# Reshaping a nanobody's interface with an anti-sigma factor antagonist

The target was an anti-sigma factor antagonist from Micromonosporaceae, and the binder was a nanobody (VHH).

Target sequence: MSRLVPDQEPLVVEVADSVVTVRGDLDFPCAEALRVALTSALDRDPATLTVDVERLTFIDSTGLAVLVYAWQRGQEAGVPVVLRSVPRFLTSILDITGVGELMARPAGATTAASA

Starting nanobody: QLQLVESGGGLVQAGGSLRLSCTASGFPEIMGWFRQGPGKEREFVASIDLIGININYADSVKGRFTISRDNAKNTLYLQMNSLKSEDTAVYYCAATNFHDSGDTSSPSAYDYWGKGTRVTVSS

Co-folded model of the target and the binder:
């Protein structure tokens, strides 16, 4: 083996019931796959949607927008969307952007009757 | 179906300041401000991404205007300082949920638009 450090790999998304697991780089070229997976998982109306990010290695603005979009869809449906096993770099981004505070809000606000 | 509502427009003297707000019903990846002056085409003013790292300004407003967003409040801001008569326009909030590498200074990059708020700068 002449090369021991592999190149960064595309996003891998795995769905098991109400847990969506992500690994690799969550960025513009591949964020659509996660958006579709999260939307489909929410359409099944789970009690909670968990996004496991333990092995996430990078995120850009598009990737973050996908996570927030899924969270908002959950709020509208009364489904908590939670991040699990958040790596340190992502904690910093969530703090700086205010998205961490946003996503910590309880699900199921009073918006069921509004358009 | 993202809703955008601008506010904060008004009459202000040249050299003055004004702060525009735009409340969104969601959290679009890209938000921006455009403006349309009397007899002119709609033109780009500023844009900002969700992380707040990719910020762009039209040359005509650099150093005078500051775009920012507060994601916890779903609100986009435009701080306008050192206002000039040529800044007189209807200012529009614009957004797109997911950026697909288009030019954020182009109106075609934005899927959603507010109805606008009028800014009049008098001498």
């Amino acid at each position: 083996m002449s090369r021991l450090v592999p190149d960064q790999e595309p996003l891998v998304v795995e769905v098991a019931d109400s847990v969506v697991t992500v690994r690799g780089d969550l960025d513009f070229p591949c964020a659509e796959a996660l958006r579709v997976a999260l939307t489909s998982a929410l359409d099944r109306d789970p009690a909670t949607l968990t996004v496991d990010v333990e092995r996430l290695t990078f995120i850009d603005s598009t990737g973050l927008a996908v996570l927030v979009y899924a969270w908002q869809r959950g709020q509208e449906a009364g489904v908590p969307v939670v991040l699990r096993s958040v790596p340190r770099f992502l904690t910093s981004i969530l703090d700086i952007t205010g998205v961490g505070e946003l996503m910590a809000r309880p699900a199921g606000a009073t918006t069921a009757a509004s358009a | 179906q993202l809703q955008l509502v601008e506010s904060g427009g008004g009459l202000v003297q040249a050299g003055g300041s004004l702060r525009l707000s735009c409340t969104a019903s969601g959290f679009p990846e890209i938000m921006g401000w455009f403006r349309q002056g009397p007899g002119k085409e709609r033109e780009f003013v500023a844009s900002i991404d969700l992380i707040g790292i990719n910020i762009n300004y039209a040359d005509s407003v650099k150093g005078r205007f500051t775009i920012s967003r507060d994601n916890a409040k779903n609100t986009l801001y435009l701080q306008m300082n050192s206002l000039k008569s040529e800044d007189t326009a209807v200012y529009y909030c614009a957004a797109t949920n997911f950026h697909d590498s288009g030019d954020t200074s182009s109106p075609s990059a934005y899927d959603y638009w507010g109805k606008g708020t009028r800014v009049t700068v008098s001498s």

The target's site was mostly helical. It included a polar patch of Asp60, Ser61 and Thr62, the hydrophobic Leu64, Ala65, Val66 and Val68, and the aromatic Tyr69 and Trp71. Residues are numbered sequentially along each chain, without an antibody numbering scheme.

Nothing here rests on binding measurements: every structure and every effect was predicted. Each variant was made from the best design so far and compared with it, and only improvements were carried forward.

## 1. His99 to Pro

The nanobody's His99, which only grazed the target's Phe28 and Thr62, became proline. This was expected to hurt greatly. Proline still grazed Phe28, but the nanobody's Ser101 stopped resting against that ring. Such small changes explain little, though proline's rigid backbone may have distorted the loop.

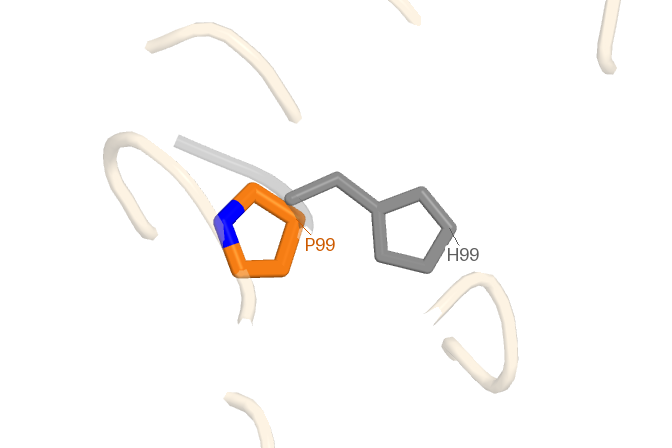
His99 to Pro, with the old side chain gray and the new one orange; target residues, blue in other close-ups, are too distant to be drawn. In every panel, a dashed line is a polar contact in that particular model; a bond that most other predictions lack is treated as absent in the text.

## 2. Asp49 to Thr

Threonine replaced Asp49, which lay against the target's Ser61. The substitution was expected to hurt badly. The variant could not be placed confidently on the target, so the cause was unclear; the position may need aspartate's charge or its shape.

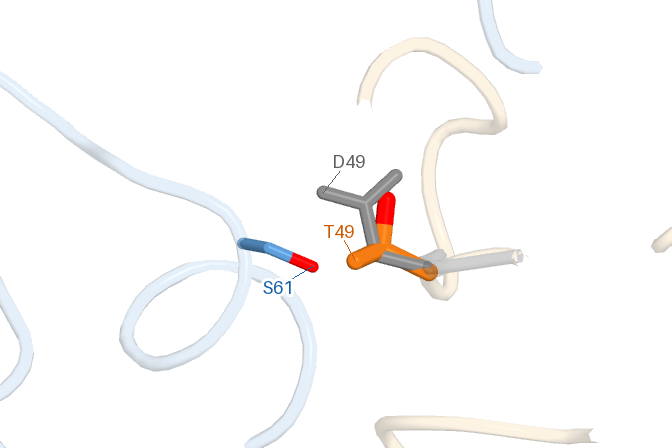
Asp49 to Thr beside target Ser61, with the variant overlaid on the earlier design's pose.

## 3. Phe98 to Trp

Phe98, nestled among the target's Arg35, Ala65, Val66 and Tyr69, was enlarged to tryptophan. This was expected to hurt. The new ring found no stable contact, and the nanobody's Ser101 left the target's Phe28. A double ring probably suited this spot less well than a single one.

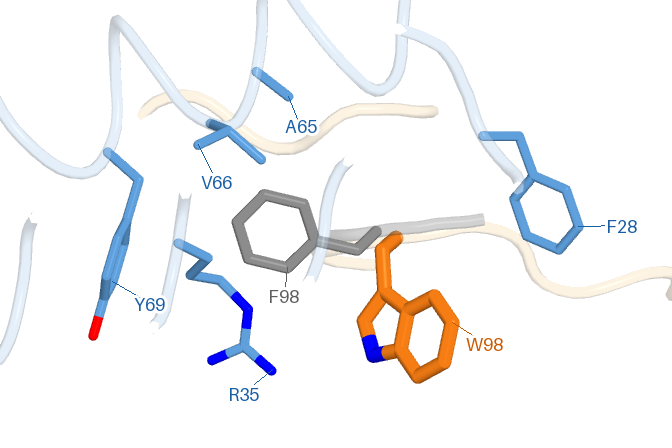
Phe98 to Trp, with target Phe28, Arg35, Ala65, Val66 and Tyr69.

## 4. Ile51 to Lys

Ile51 touched the target's Asp60, Ser61 and Thr97 and was changed to lysine. The change was expected to hurt severely, and no reliable binding arrangement emerged. Although Asp60 offered an opposite charge, a flexible, charged side chain was probably a poor replacement for compact hydrophobic bulk.

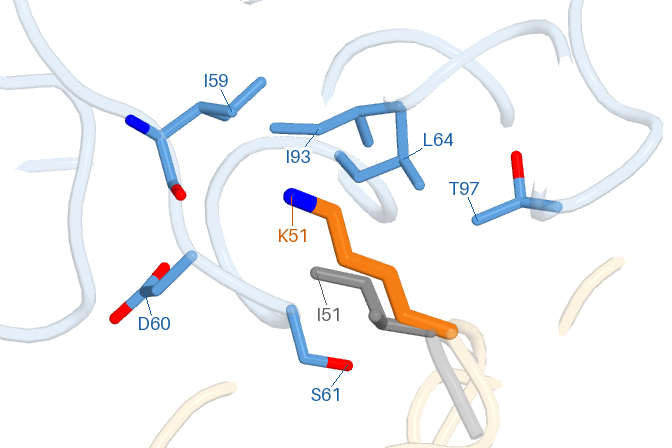
Ile51 to Lys, overlaid on the earlier design's pose, with target residues including Asp60, Ser61, Leu64 and Thr97.

## 5. Asn97 to Gln

Asn97, which just brushed the target's Ala65, was lengthened to glutamine. This was expected to help, and the variant became the best design so far. Gln97 reached the target's Tyr69, plausibly thanks to its extra methylene group. The nanobody's Ser101 again parted from the target's Phe28, suggesting that this contact was dispensable.

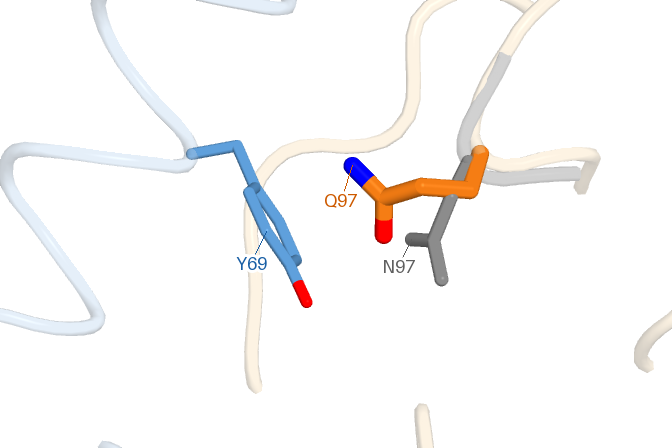
Asn97 to Gln beside target Tyr69.

## 6. Ile51 to Gly

In the design carrying Gln97, Ile51 met the target's Asp60, Ser61, Leu64 and Thr97. Replacing it with glycine was expected to hurt. Only a faint touch on Thr97 remained, and the nanobody's Leu50 lost its backbone hydrogen bond to Ser61. Removing the side chain likely left a gap and loosened the loop.

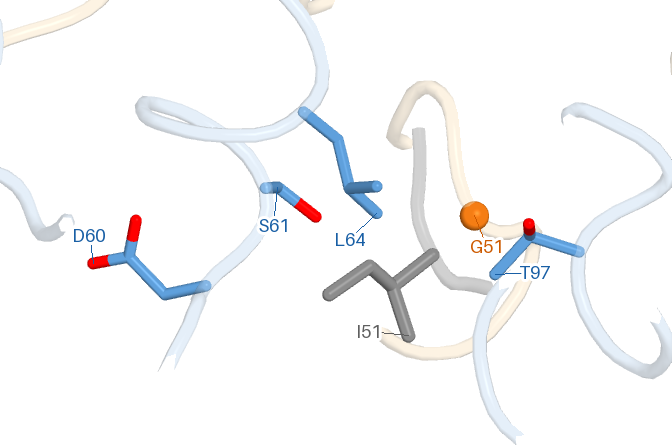
Ile51 to Gly, with target Asp60, Ser61, Leu64 and Thr97.

## 7. Glu29 to Met

Glu29 sat against the target's Ser61, Thr62 and Ala65, hydrogen bonding to both the side chain and backbone of Thr62. Methionine in its place was expected to hurt greatly. The modelled complex became uncertain. Methionine has similar reach but lacks the carboxylate, which probably anchored the nanobody by accepting those bonds.

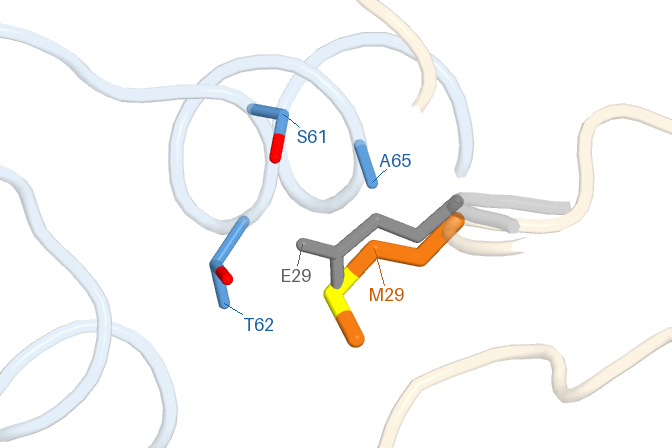
Glu29 to Met, with target Ser61, Thr62 and Ala65.

## 8. Leu50 to Ile

Leu50 leaned on the target's Leu64 and Ala65 while its backbone hydrogen bonded to Ser61. Switching to isoleucine was expected to help, and the substitution was kept alongside Gln97. Ile50 packed against Ser61, Leu64 and Ala65 without that backbone bond, while the nanobody's Glu29 gained a hydrogen bond to Ser61. Branching closer to the backbone may have let both residues settle more favorably.

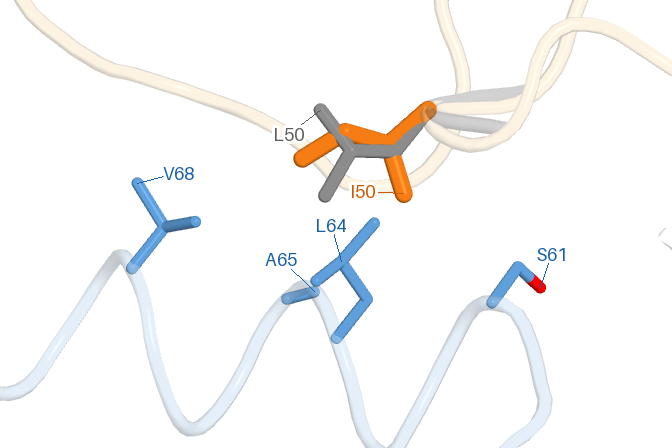
Leu50 to Ile, with target Ser61, Leu64, Ala65 and Val68.

## 9. Phe98 to Ile

Isoleucine replaced Phe98, which still contacted the target's Arg35, Ala65, Val66 and Tyr69. This was expected to hurt badly. Ile98 kept all those neighbors except Ala65. The nanobody's Ile50 also lost Ala65, and its Phe27 lost the target's Gln72, suggesting that the flat ring at position 98 had helped seat the wider interface.

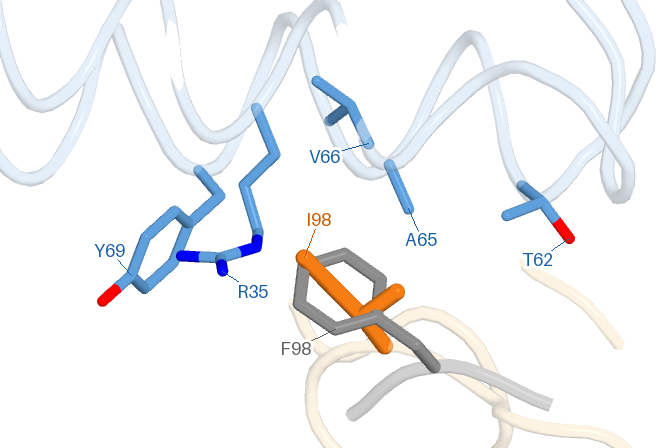
Phe98 to Ile, with target Arg35, Thr62, Ala65, Val66 and Tyr69.

## 10. Glu29 to Ser

Glu29, now hydrogen bonded to the target's Ser61 as well as Thr62, was shortened to serine. The substitution was expected to hurt. Ser29 only skimmed Ser61, Thr62 and Ala65, apparently too short to reproduce glutamate's bonds. Elsewhere in the nanobody, His99 gained a backbone hydrogen bond to Thr62, while Ile50 slipped off Ala65.

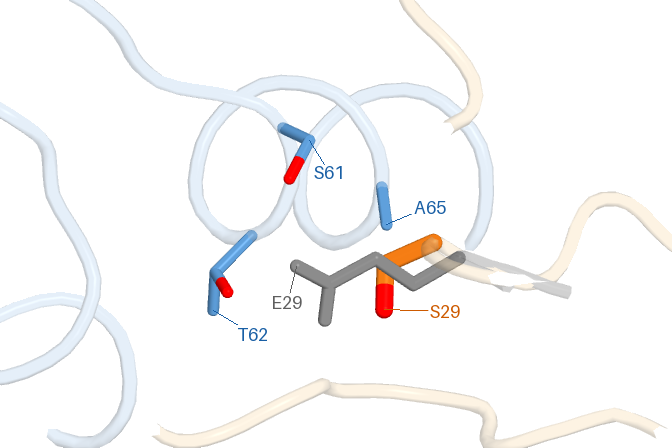
Glu29 to Ser, with target Ser61, Thr62 and Ala65.

## 11. Phe98 to Trp

Tryptophan again replaced Phe98 among the target's Arg35, Ala65, Val66 and Tyr69, now with Gln97 and Ile50 in the nanobody. Once more it was expected to hurt. This time Trp98 retained all the same partners, so the contacts did not explain the result; the larger ring may have fitted less comfortably.

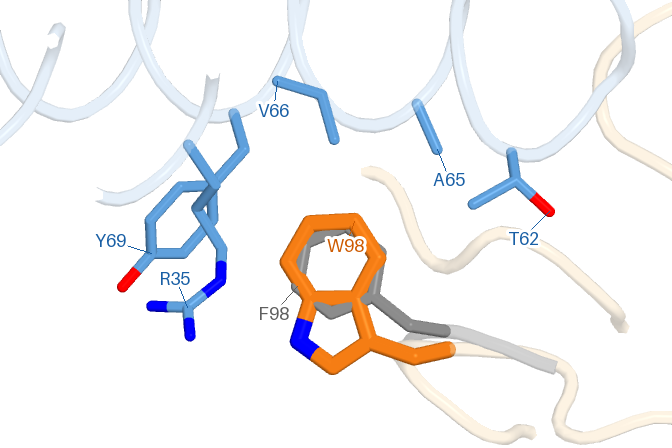
Phe98 to Trp, with target Arg35, Thr62, Ala65, Val66 and Tyr69.

## 12. Phe27 to Met

Phe27 rested among the target's Val68, Trp71, Gln72 and Leu102. Exchanging it for methionine was expected to hurt. Met27 held on to Val68 and Leu102 but lost Trp71 and Gln72. A slender chain presumably could not cover this patch as a broad ring did.

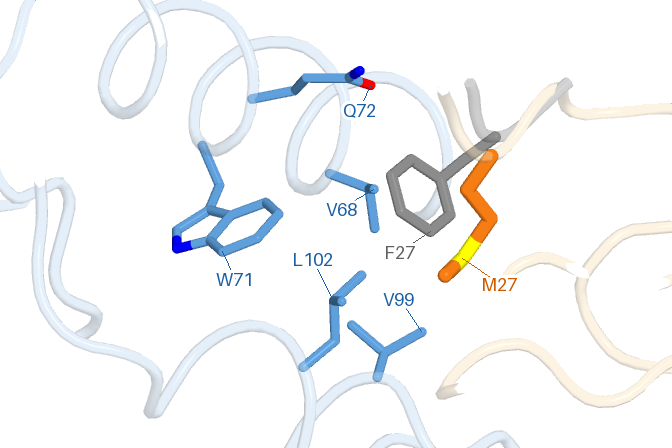
Phe27 to Met, with target Val68, Trp71, Gln72, Val99 and Leu102.

## 13. Glu29 to Tyr

Tyrosine took the place of Glu29, the hydrogen bond partner of the target's Ser61 and Thr62. It was expected to hurt severely, and the nanobody's placement became unreliable. A hydroxyl on a bulky ring probably could not mimic the carboxylate's geometry or charge.

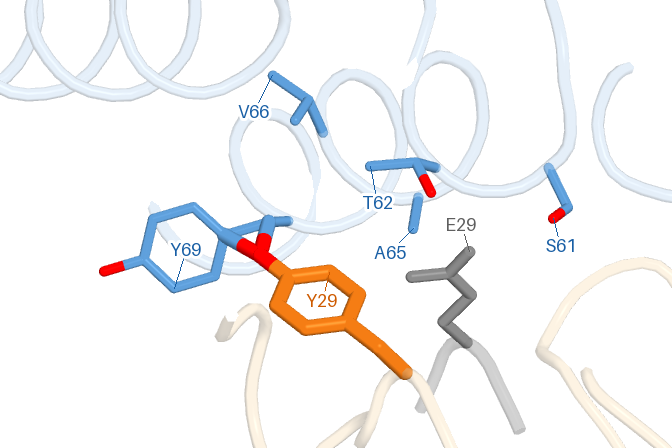
Glu29 to Tyr, with target Ser61, Thr62, Ala65, Val66 and Tyr69.

## 14. Gln97 to Trp

Gln97, which in the best design so far only brushed the target's Ala65 and Tyr69, became tryptophan. This was expected to hurt. Trp97 made firmer contact with Tyr69, so contact alone did not account for the outcome. Its bulk may have been awkward for the loop.

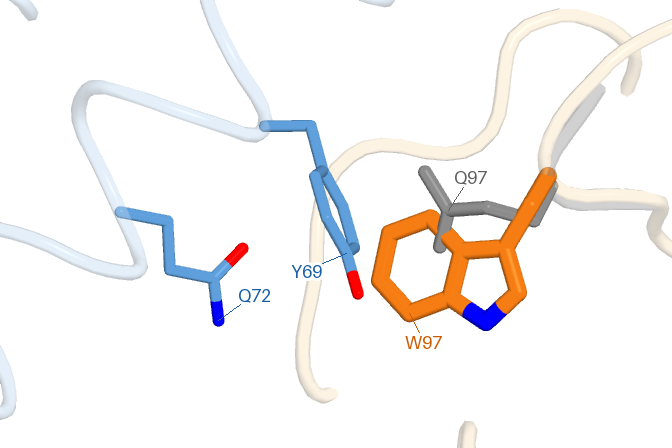
Gln97 to Trp, with target Tyr69 and Gln72.

## 15. Ile51 to Leu

Ile51, at this stage touching the target's Asp60, Ser61 and Thr97, was changed to leucine. The substitution was expected to help and was carried forward. Leu51 kept Asp60 and Ser61 and traded Thr97 for Leu64. Isoleucine had also reached Leu64 in an earlier design, so the benefit may have come from a better hydrophobic fit rather than that contact alone.

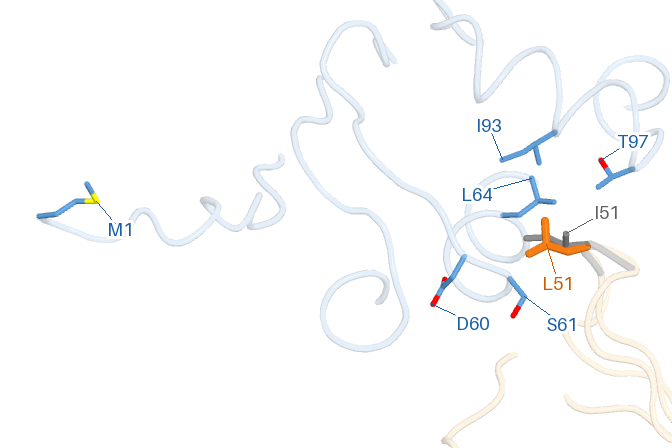
Ile51 to Leu, with target residues including Asp60, Ser61, Leu64, Ile93 and Thr97.

## 16. Glu29 to Tyr

With Leu51 in place, Glu29 still bonded to the target's Ser61 and Thr62, and tyrosine was substituted again. As before, it was expected to hurt greatly, leaving no trustworthy model of the complex. The change at position 51 had apparently not eased the reliance on glutamate.

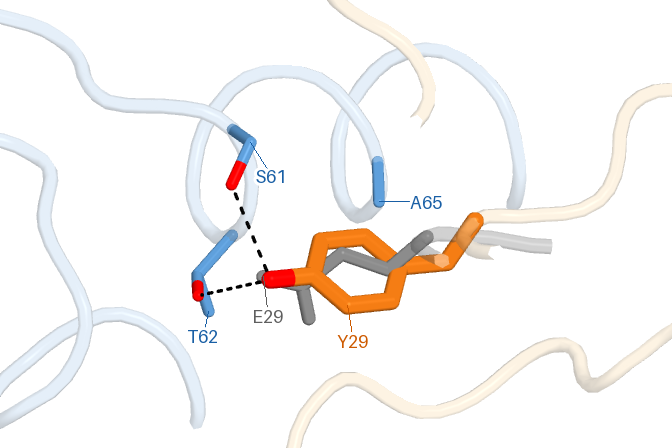
Glu29 to Tyr, with target Ser61, Thr62 and Ala65.

## 17. Gln97 to Leu

Leucine replaced Gln97, which once again lay against the target's Tyr69. It was expected to make little difference, so glutamine stayed. Leu97 merely grazed the target's Ala65, and the nanobody's Ile50 lost contact with that residue. Neither the amide nor the Tyr69 contact therefore seemed essential at position 97; side chain size may have mattered more.

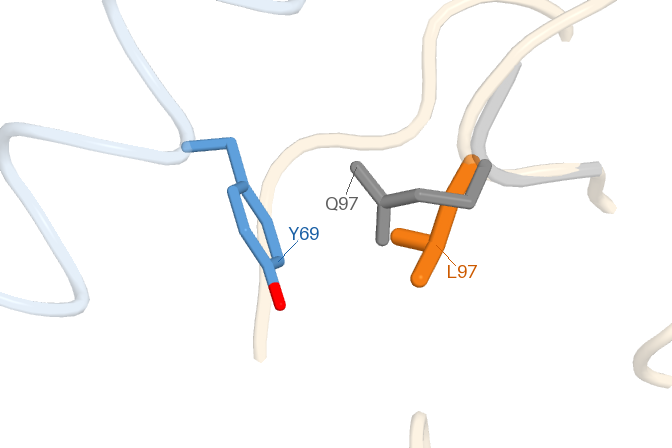
Gln97 to Leu beside target Tyr69.

## The final design

The best design overall combined Asn97 to Gln, Leu50 to Ile and Ile51 to Leu. Together, these conservative substitutions were expected to help greatly relative to the start, and the interface was predicted with confidence.

Final nanobody: QLQLVESGGGLVQAGGSLRLSCTASGFPEIMGWFRQGPGKEREFVASIDILGININYADSVKGRFTISRDNAKNTLYLQMNSLKSEDTAVYYCAATQFHDSGDTSSPSAYDYWGKGTRVTVSS

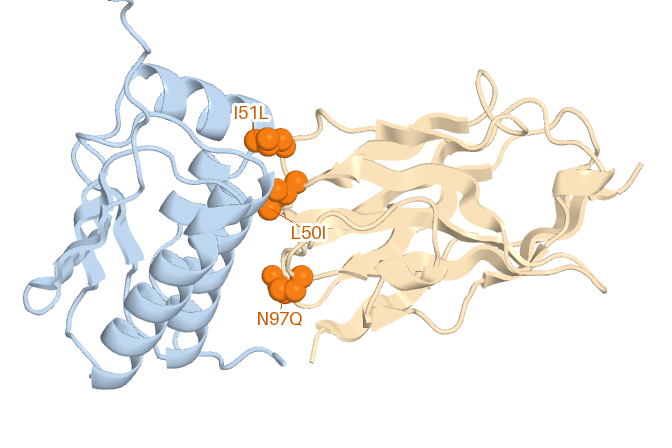
The whole final complex, with the target pale blue, the nanobody pale orange and the side chains that differ from the start as orange spheres.

## What this target wants from a binder

The predictions favored glutamate at binder position 29, hydrogen bonding to the target's Ser61 and Thr62. They favored phenylalanine at position 98, against the target's Arg35, Ala65, Val66 and Tyr69, and at position 27, against its Val68, Trp71, Gln72 and Leu102.

Near the target's Ser61 and Leu64, branched hydrophobic side chains fared best, specifically the binder's Ile50 and Leu51, with Asp49 retained beside them. Position 97 suited a medium-sized residue, either glutamine or leucine. The binder's Ser25, Asn71 and Ala72 also formed hydrogen bonds to the target's Gln72, Thr97 and Arg105, respectively, but their importance was untested.

The predictions argued most strongly against methionine or tyrosine at binder position 29, threonine at 49, lysine at 51, isoleucine at 98 and proline at 99. They also disfavored methionine at 27, shrinking 29 or 51, and enlarging 97 or 98 to tryptophan. Overall, they favored keeping the carboxylates and phenyl rings while making small adjustments of shape around them.